Engineer: A methionine on one of the target's helices lies against several binder side chains at once, with a strand running nearby. The target is a YahF/FdrA-like protein from Enterobacteriaceae: MSIRIVVKKNTYFDSVSLMSISTRANKLDGVEQAFVAMATEMNKGVLKNLGLLTPELEEAKSGDLMIVIKGASEAANDQTLVAIEDLFTHKEQGGSMKRAMPRLPVRRSMFLTATWR

The starting design is a 70-residue minibinder: SPLSREDRAFLDAMSNRFIVLVVQGTPEAIEEARRVYRRVEDYLTRNLPPETAERKLRPWREALEIALSR

Backbone model:
Amino acid sequence: MSIRIVVKKNTYFDSVSLMSISTRANKLDGVEQAFVAMATEMNKGVLKNLGLLTPELEEAKSGDLMIVIKGASEAANDQTLVAIEDLFTHKEQGGSMKRAMPRLPVRRSMFLTATWR
Amino acid sequence: SPLSREDRAFLDAMSNRFIVLVVQGTPEAIEEARRVYRRVEDYLTRNLPPETAERKLRPWREALEIALSR
Repeated sequence: MSIRIVVKKNTYFDSVSLMSISTRANKLDGVEQAFVAMATEMNKGVLKNLGLLTPELEEAKSGDLMIVIKGASEAANDQTLVAIEDLFTHKEQGGSMKRAMPRLPVRRSMFLTATWR
Repeated sequence: SPLSREDRAFLDAMSNRFIVLVVQGTPEAIEEARRVYRRVEDYLTRNLPPETAERKLRPWREALEIALSR
């Protein structure tokens, strides 16, 4: 098992959107647990109860987005991050997402890595 | 957003509860996630016009469907 943490500074999404993304991410192949949420004290408390809170996450400000993945491997976590990015991109279509979400492929793009700093 | 502050606080609380249950993933947790959905459905249908309630419930129904999938 490998843990992946990404903190995106000053990145806001509403709680229902993040719930939808977290729920989908938890069902992806190679994902044991995924939590995508704003870095509020409440959400850090959830991570602590899950055993996923780290010093890096504790340093996040409340306006920051946390992406936390416990997955099968570093490679699986790379694929999961690509999937999560696609979910964020497709949220503008959220009113019609009944069968829209594809099974996600395995490869990770260099350009997506540069975006996630 | 047409949602009141109270509506947003309710949805925030229910969203957080829902995802914790999904992450736990036990049959008991998933059954409780169904109850969270029903509380959200009841709240929105009581407090919003029918068209607005349906639009707001759509992502919740999708999330529950996914949580119930294998």

Analyst: That is the target's M19, which the binder meets with its first and third helices. Every structure here is predicted, and every binding outcome is computed from those structures rather than measured.

Engineer: Does the substitution V22->Y, in the binder's first helix, weaken or strengthen binding?

Analyst: It weakens predicted binding sharply. Tyrosine rests against the target's T23 and N26, as valine does, but the backbone hydrogen bond between binder S69 and target K27 disappears. The ring may be too bulky here.

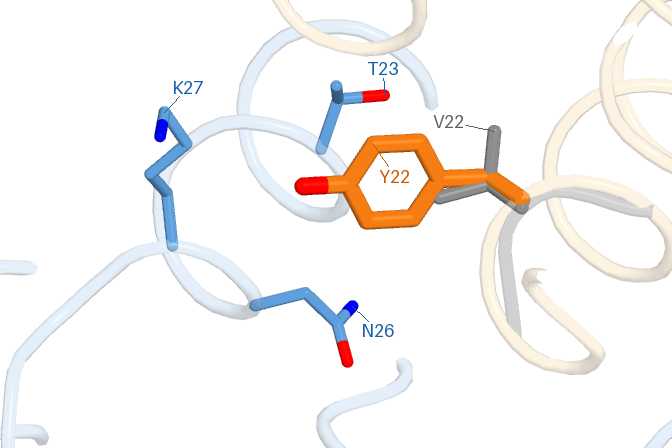
V22->Y beside target T23, N26 and K27, with the old side chain gray, the new one orange and target residues blue. In every panel, a dashed line is a polar contact in that particular model; the discussion ignores those that don't recur across predictions.

Engineer: Tell me whether V22->H affects binding.

Analyst: It seems to: predicted binding weakens. Histidine also keeps target T23 and N26, so the contacts explain little. With both rings faring worse, I infer that compact valine fits better.

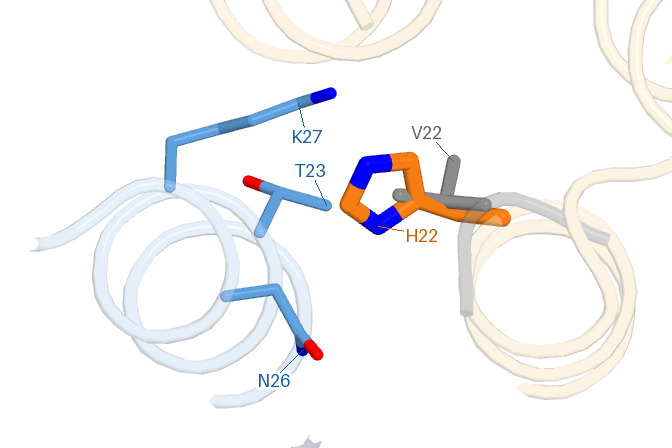
V22->H beside target T23, N26 and K27.

Engineer: Does F18->L, in the same helix, leave binding unchanged?

Analyst: No, modelled binding goes down. Both side chains lie against target M19, but an aromatic face may cover methionine better than the smaller leucine does.

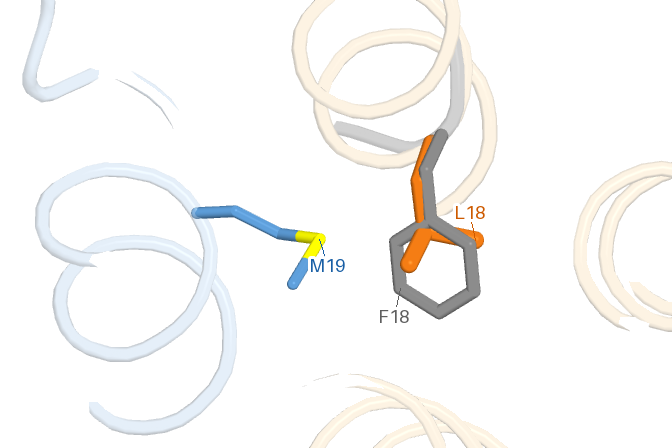
F18->L beside target M19.

Engineer: Suppose D12->S were present, earlier in that helix. Would this be a poorer binder?

Analyst: No, it is predicted to be about as good. Aspartate's hydrogen bond to target S15 dwindles to a glancing contact, while the binder's own S15 gains a bond to that residue, perhaps compensating. The starting sequence remains the best design so far.

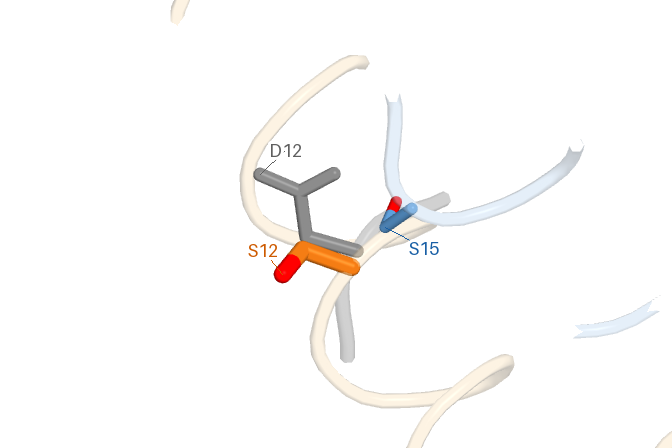
D12->S beside target S15.

Engineer: Do R58->S and W60->I together, in the third helix, weaken or strengthen binding?

Analyst: They weaken it in the prediction. Position 58 has no stable target contact either way. Tryptophan covers target V16 and M19, whereas isoleucine touches M19 and S20; the binder shifts, and its P59 and I66 lose packing. I suspect the missing ring, though the pair can't be separated.

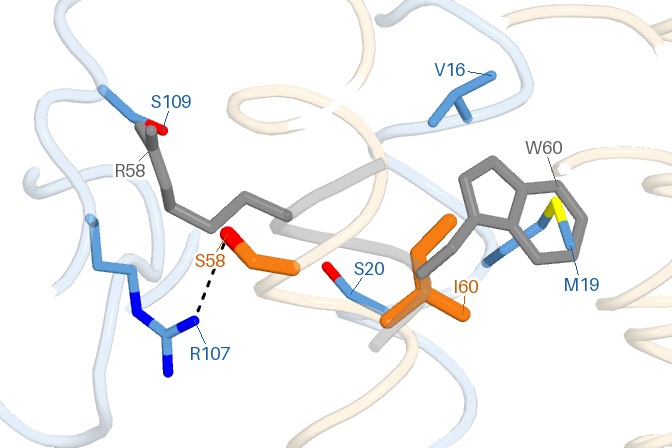
R58->S and W60->I with target V16, M19 and S20.

Engineer: Tell me whether E62->K, also in the third helix, affects binding.

Analyst: It seems to: predicted binding falls steeply. Glutamate only grazes target G94, but lysine brings a positive charge near target R24, and the binder moves. Repulsion is the likely cause.

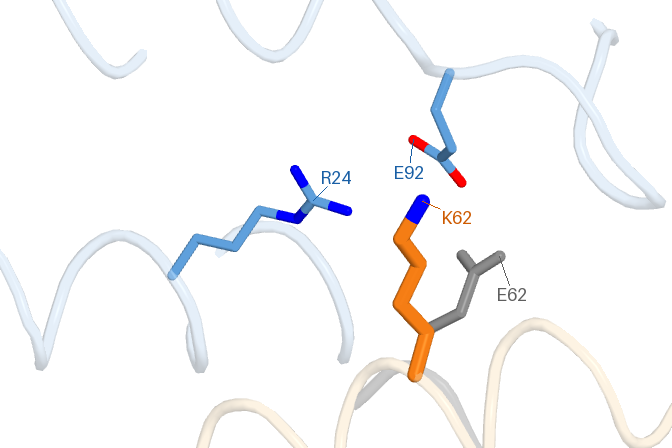
E62->K with target R24 and E92.

Engineer: Does I19->M, in the first helix, leave binding unchanged?

Analyst: No, computed binding goes down a long way. Isoleucine sits against target S22 and F35. Methionine adds target M19 and A37, but the pose shifts, suggesting that the longer side chain doesn't fit comfortably.

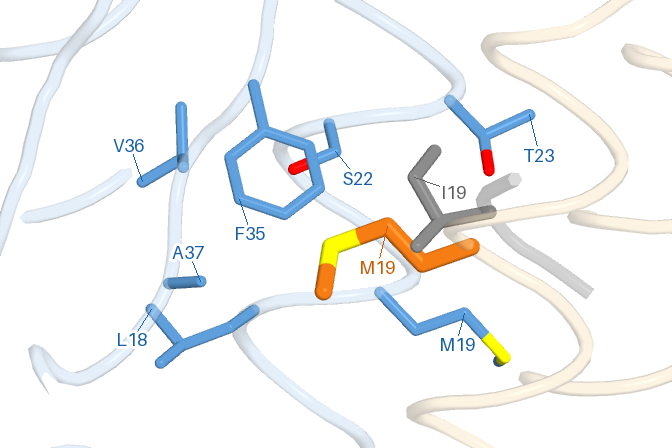
I19->M with target M19, S22, F35 and A37.

Engineer: Suppose N16->G in the first helix and I66->L in the third were present. Would this be a poorer binder?

Analyst: Yes, a much poorer one by prediction. Glycine gives up asparagine's contact with target M42 and tends to loosen helices. Leucine trades isoleucine's packing on target T23, R24 and K27 for a backbone hydrogen bond to K27. The binder shifts, and either substitution could be responsible.

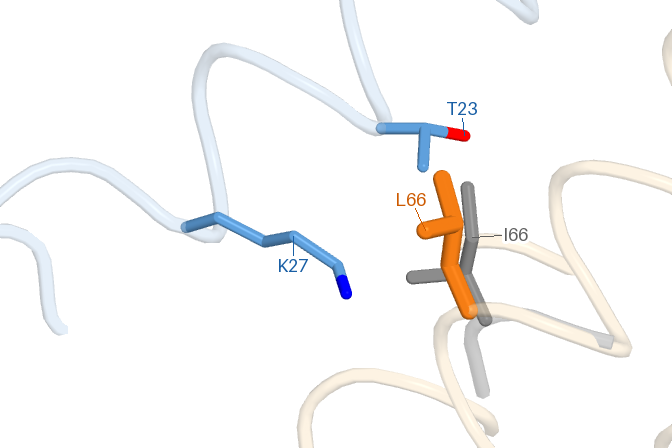
I66->L beside target T23 and K27.

Engineer: Do P59->D and E62->D, both in the third helix, weaken or strengthen binding?

Analyst: They weaken modelled binding. Position 59 still meets target V16, now setting a charge against a nonpolar side chain, and the shortened acid at 62 only brushes target R24. Either might cost something.

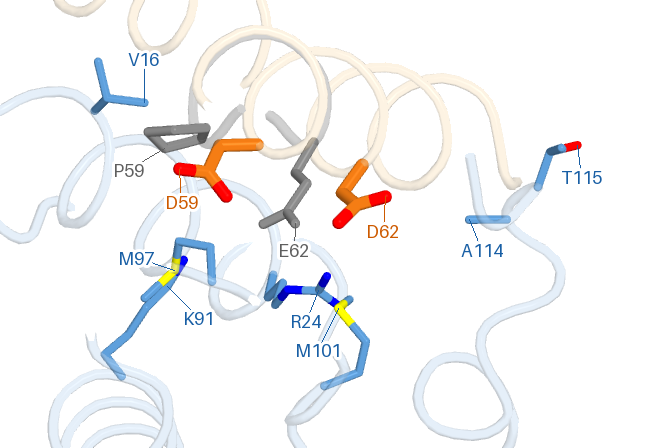
P59->D and E62->D with target V16 and R24.

Engineer: Tell me whether N16->Q affects binding.

Analyst: It doesn't appear to, in the prediction. The longer amide keeps target M42, hydrogen-bonds to its backbone and reaches target V46. Those extra contacts bring no clear gain, so N16 stays.

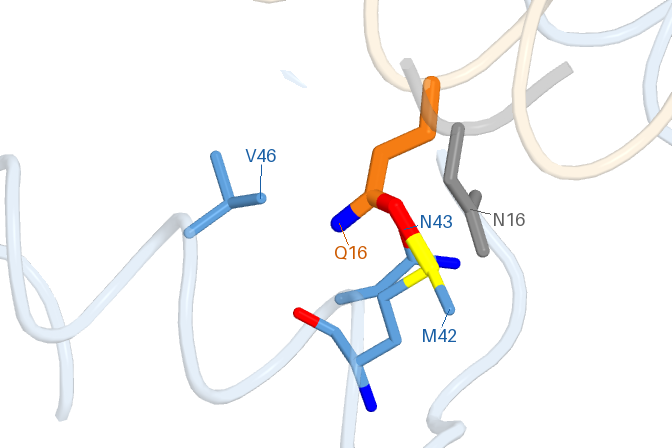
N16->Q with target M42, N43 and V46.

Engineer: Do R58->H and A63->L, in the third helix, leave binding unchanged?

Analyst: No, predicted binding drops heavily. The binder can't be placed reliably, so the new contacts are unknown. R58 has no lasting target partner, while A63 sits against target T23, so crowding by leucine is plausible but unproven.

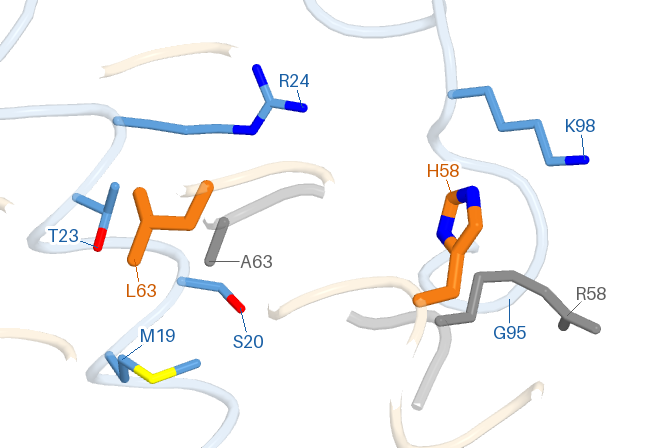
R58->H and A63->L with target M19, S20, T23 and R24.

Engineer: Suppose V23->E in the first helix came with A63->G. Would this be a poorer binder?

Analyst: Yes, far poorer as computed, again without a trustworthy pose. Valine lies against target Q33 and L50, where a charge may be unwelcome, and glycine removes the methyl group that meets target T23. Their effects can't be told apart.

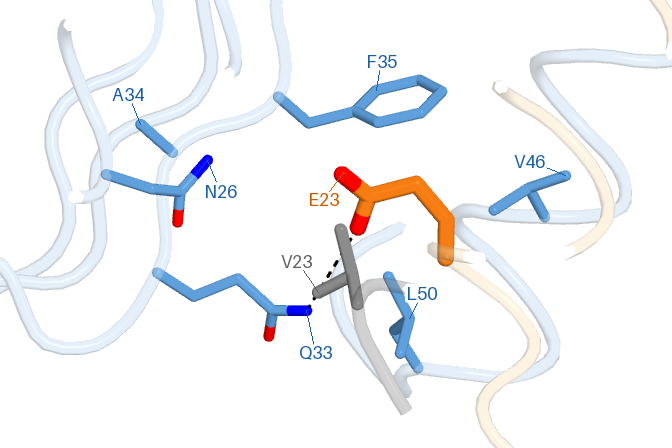
V23->E with target Q33, F35 and L50.

Engineer: Does I19->N weaken or strengthen binding?

Analyst: It strengthens predicted binding. Asparagine keeps isoleucine's contact with target F35 and hydrogen-bonds to target S22 and the backbone of V36. Binder V23 also gains a backbone bond to target Q33, though W60 loses target V16. A short amide apparently satisfies polar groups that isoleucine cannot. This becomes the best design so far, and the next round builds on it.

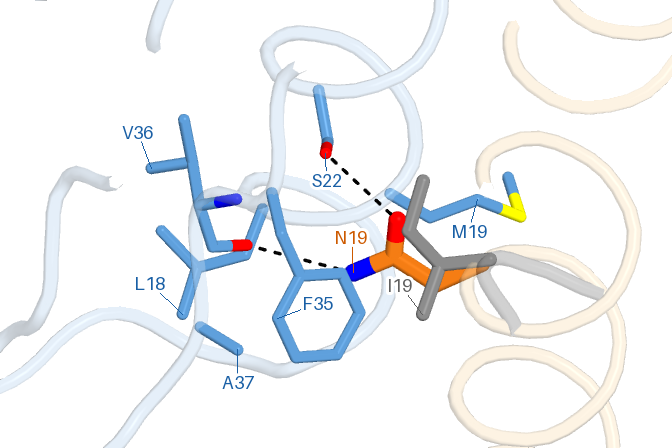
I19->N with target S22, F35 and V36.

Engineer: Tell me whether S15->A in the first helix, with R70->K at the binder's end, affects binding.

Analyst: It seems to: modelled binding improves. Alanine gives up serine's hydrogen bond to target S15 but still nestles against target S15, V16 and M19. Binder N16 now bonds to target S15, and W60 regains target V16. Arginine at 70 sits near the like charge of target K27, while lysine makes no steady contact. Alanine's liking for helices or eased repulsion could explain the gain. Both substitutions join N19 in the best design so far.

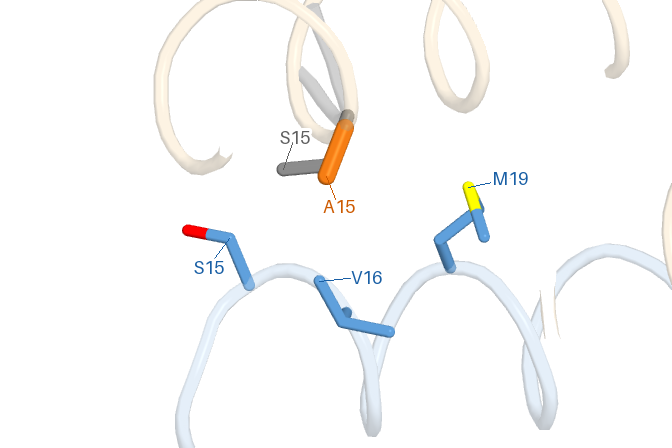
S15->A with target S15, V16 and M19.

Engineer: Does A63->M leave binding unchanged?

Analyst: No, predicted binding goes down greatly. Alanine now just skims target M19 and T23. Methionine presses on target S22 and T23, the binder shifts, and its A15 and N19 lose target M19. This lone substitution suggests there is little room at 63.

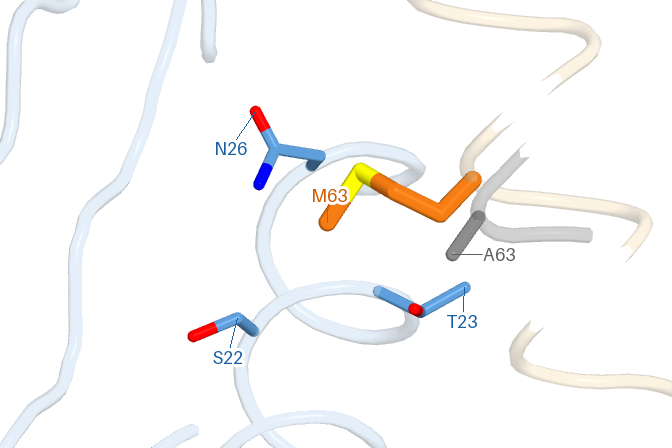
A63->M with target S22, T23 and N26.

Engineer: Suppose A15->H and W60->F were present. Would this be a poorer binder?

Analyst: Yes, it is predicted to be much poorer, and no dependable pose emerges. Both original residues touch target V16 and M19. Histidine may crowd that patch, or phenylalanine may cover too little of it.

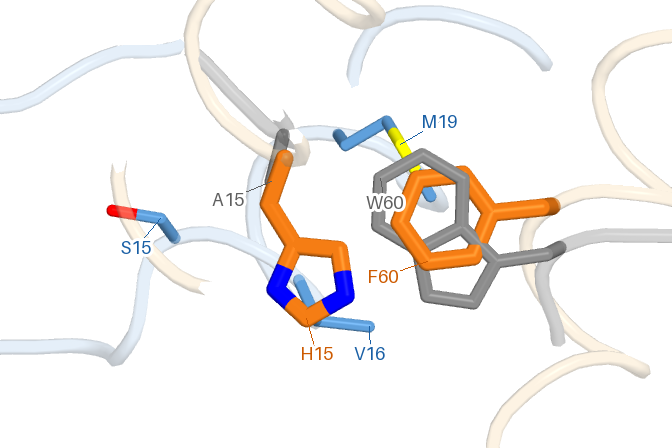
A15->H and W60->F with target S15, V16 and M19.

Engineer: Do F18->L and V23->Q weaken or strengthen binding?

Analyst: They weaken computed binding. Leucine still meets target M19. Glutamine keeps valine's contacts with target Q33 and F35 and bonds to the backbone of A34, but loses L50. The pose shifts, taking binder V22 off target T23 and N26. Since F18->L alone scores worse in the earlier design, glutamine's share is unclear.

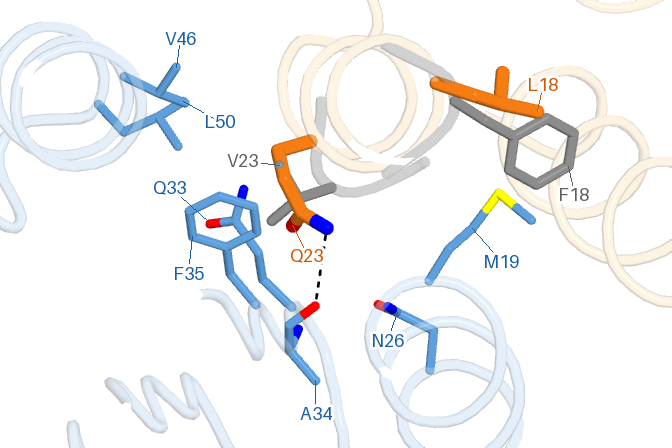
F18->L and V23->Q with target M19, A34, F35 and L50.

Engineer: Tell me whether D12->H with N16->F affects binding.

Analyst: It seems to: predicted binding weakens greatly. Both original residues hydrogen-bond to target S15. Histidine instead spreads over the target's Y12 to S15, L18 and M38, and phenylalanine reaches target F35, A37, N43, V46 and L47. The binder shifts, and its N19 loses target M19 and F35, so the new contacts seem to come at the expense of the existing fit.

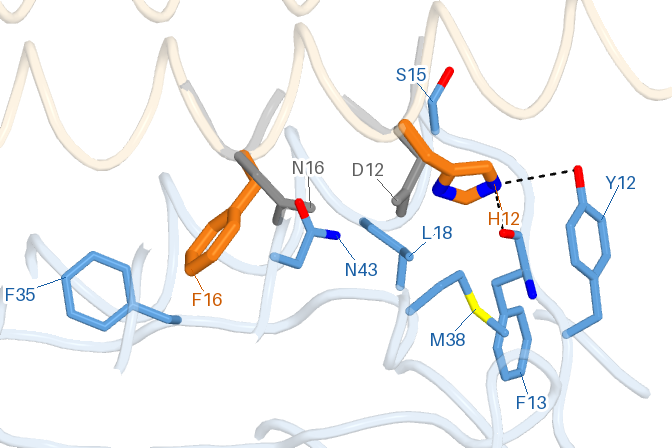
D12->H and N16->F with target Y12, S15, F35 and N43.

Engineer: Do D12->N and N19->W leave binding unchanged?

Analyst: No, modelled binding falls a long way, and the binder takes a different pose. Asparagine at 12 bonds to the backbone of target S15 and V16. Tryptophan lies against target M19, S22 and F35 but loses the hydrogen bonds to S22 and V36. Its bulk is my suspect, echoing methionine here, though it isn't tested alone.

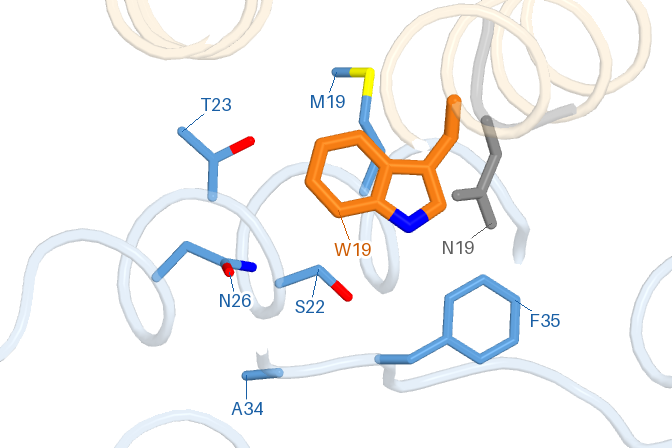
N19->W with target M19, S22 and F35.

Engineer: Which design is best overall?

Analyst: The one carrying S15->A, I19->N and R70->K. Its interface is confidently modelled, and it is predicted to bind far better than the start: SPLSREDRAFLDAMANRFNVLVVQGTPEAIEEARRVYRRVEDYLTRNLPPETAERKLRPWREALEIALSK

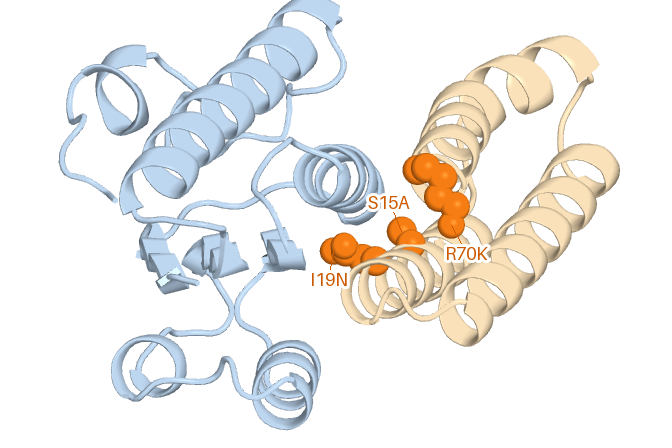
The final complex, with the target pale blue, the binder pale orange and side chains that differ from the start as orange spheres.

Engineer: What does this target want from a binder?

Analyst: The predictions favor close cover of the target's V16 and M19, supplied by binder A15, F18, P59 and W60, with the aromatic at 18 the best supported. At binder 19 they favor a short amide that bonds to target S22 and the V36 backbone while touching F35. Binder V20, V22, V23 and I66 provide nonpolar packing, and E62 forms a salt bridge with target R24. Binder D12 and N16 bond to target S15, though serine at 12 and glutamine at 16 are each tolerated in the starting design.

The predictions argue against rings at binder 22, long or bulky side chains at 19 and 63, and positive charge at 62. Extra contacts that displace the binder tend to accompany weaker predicted binding.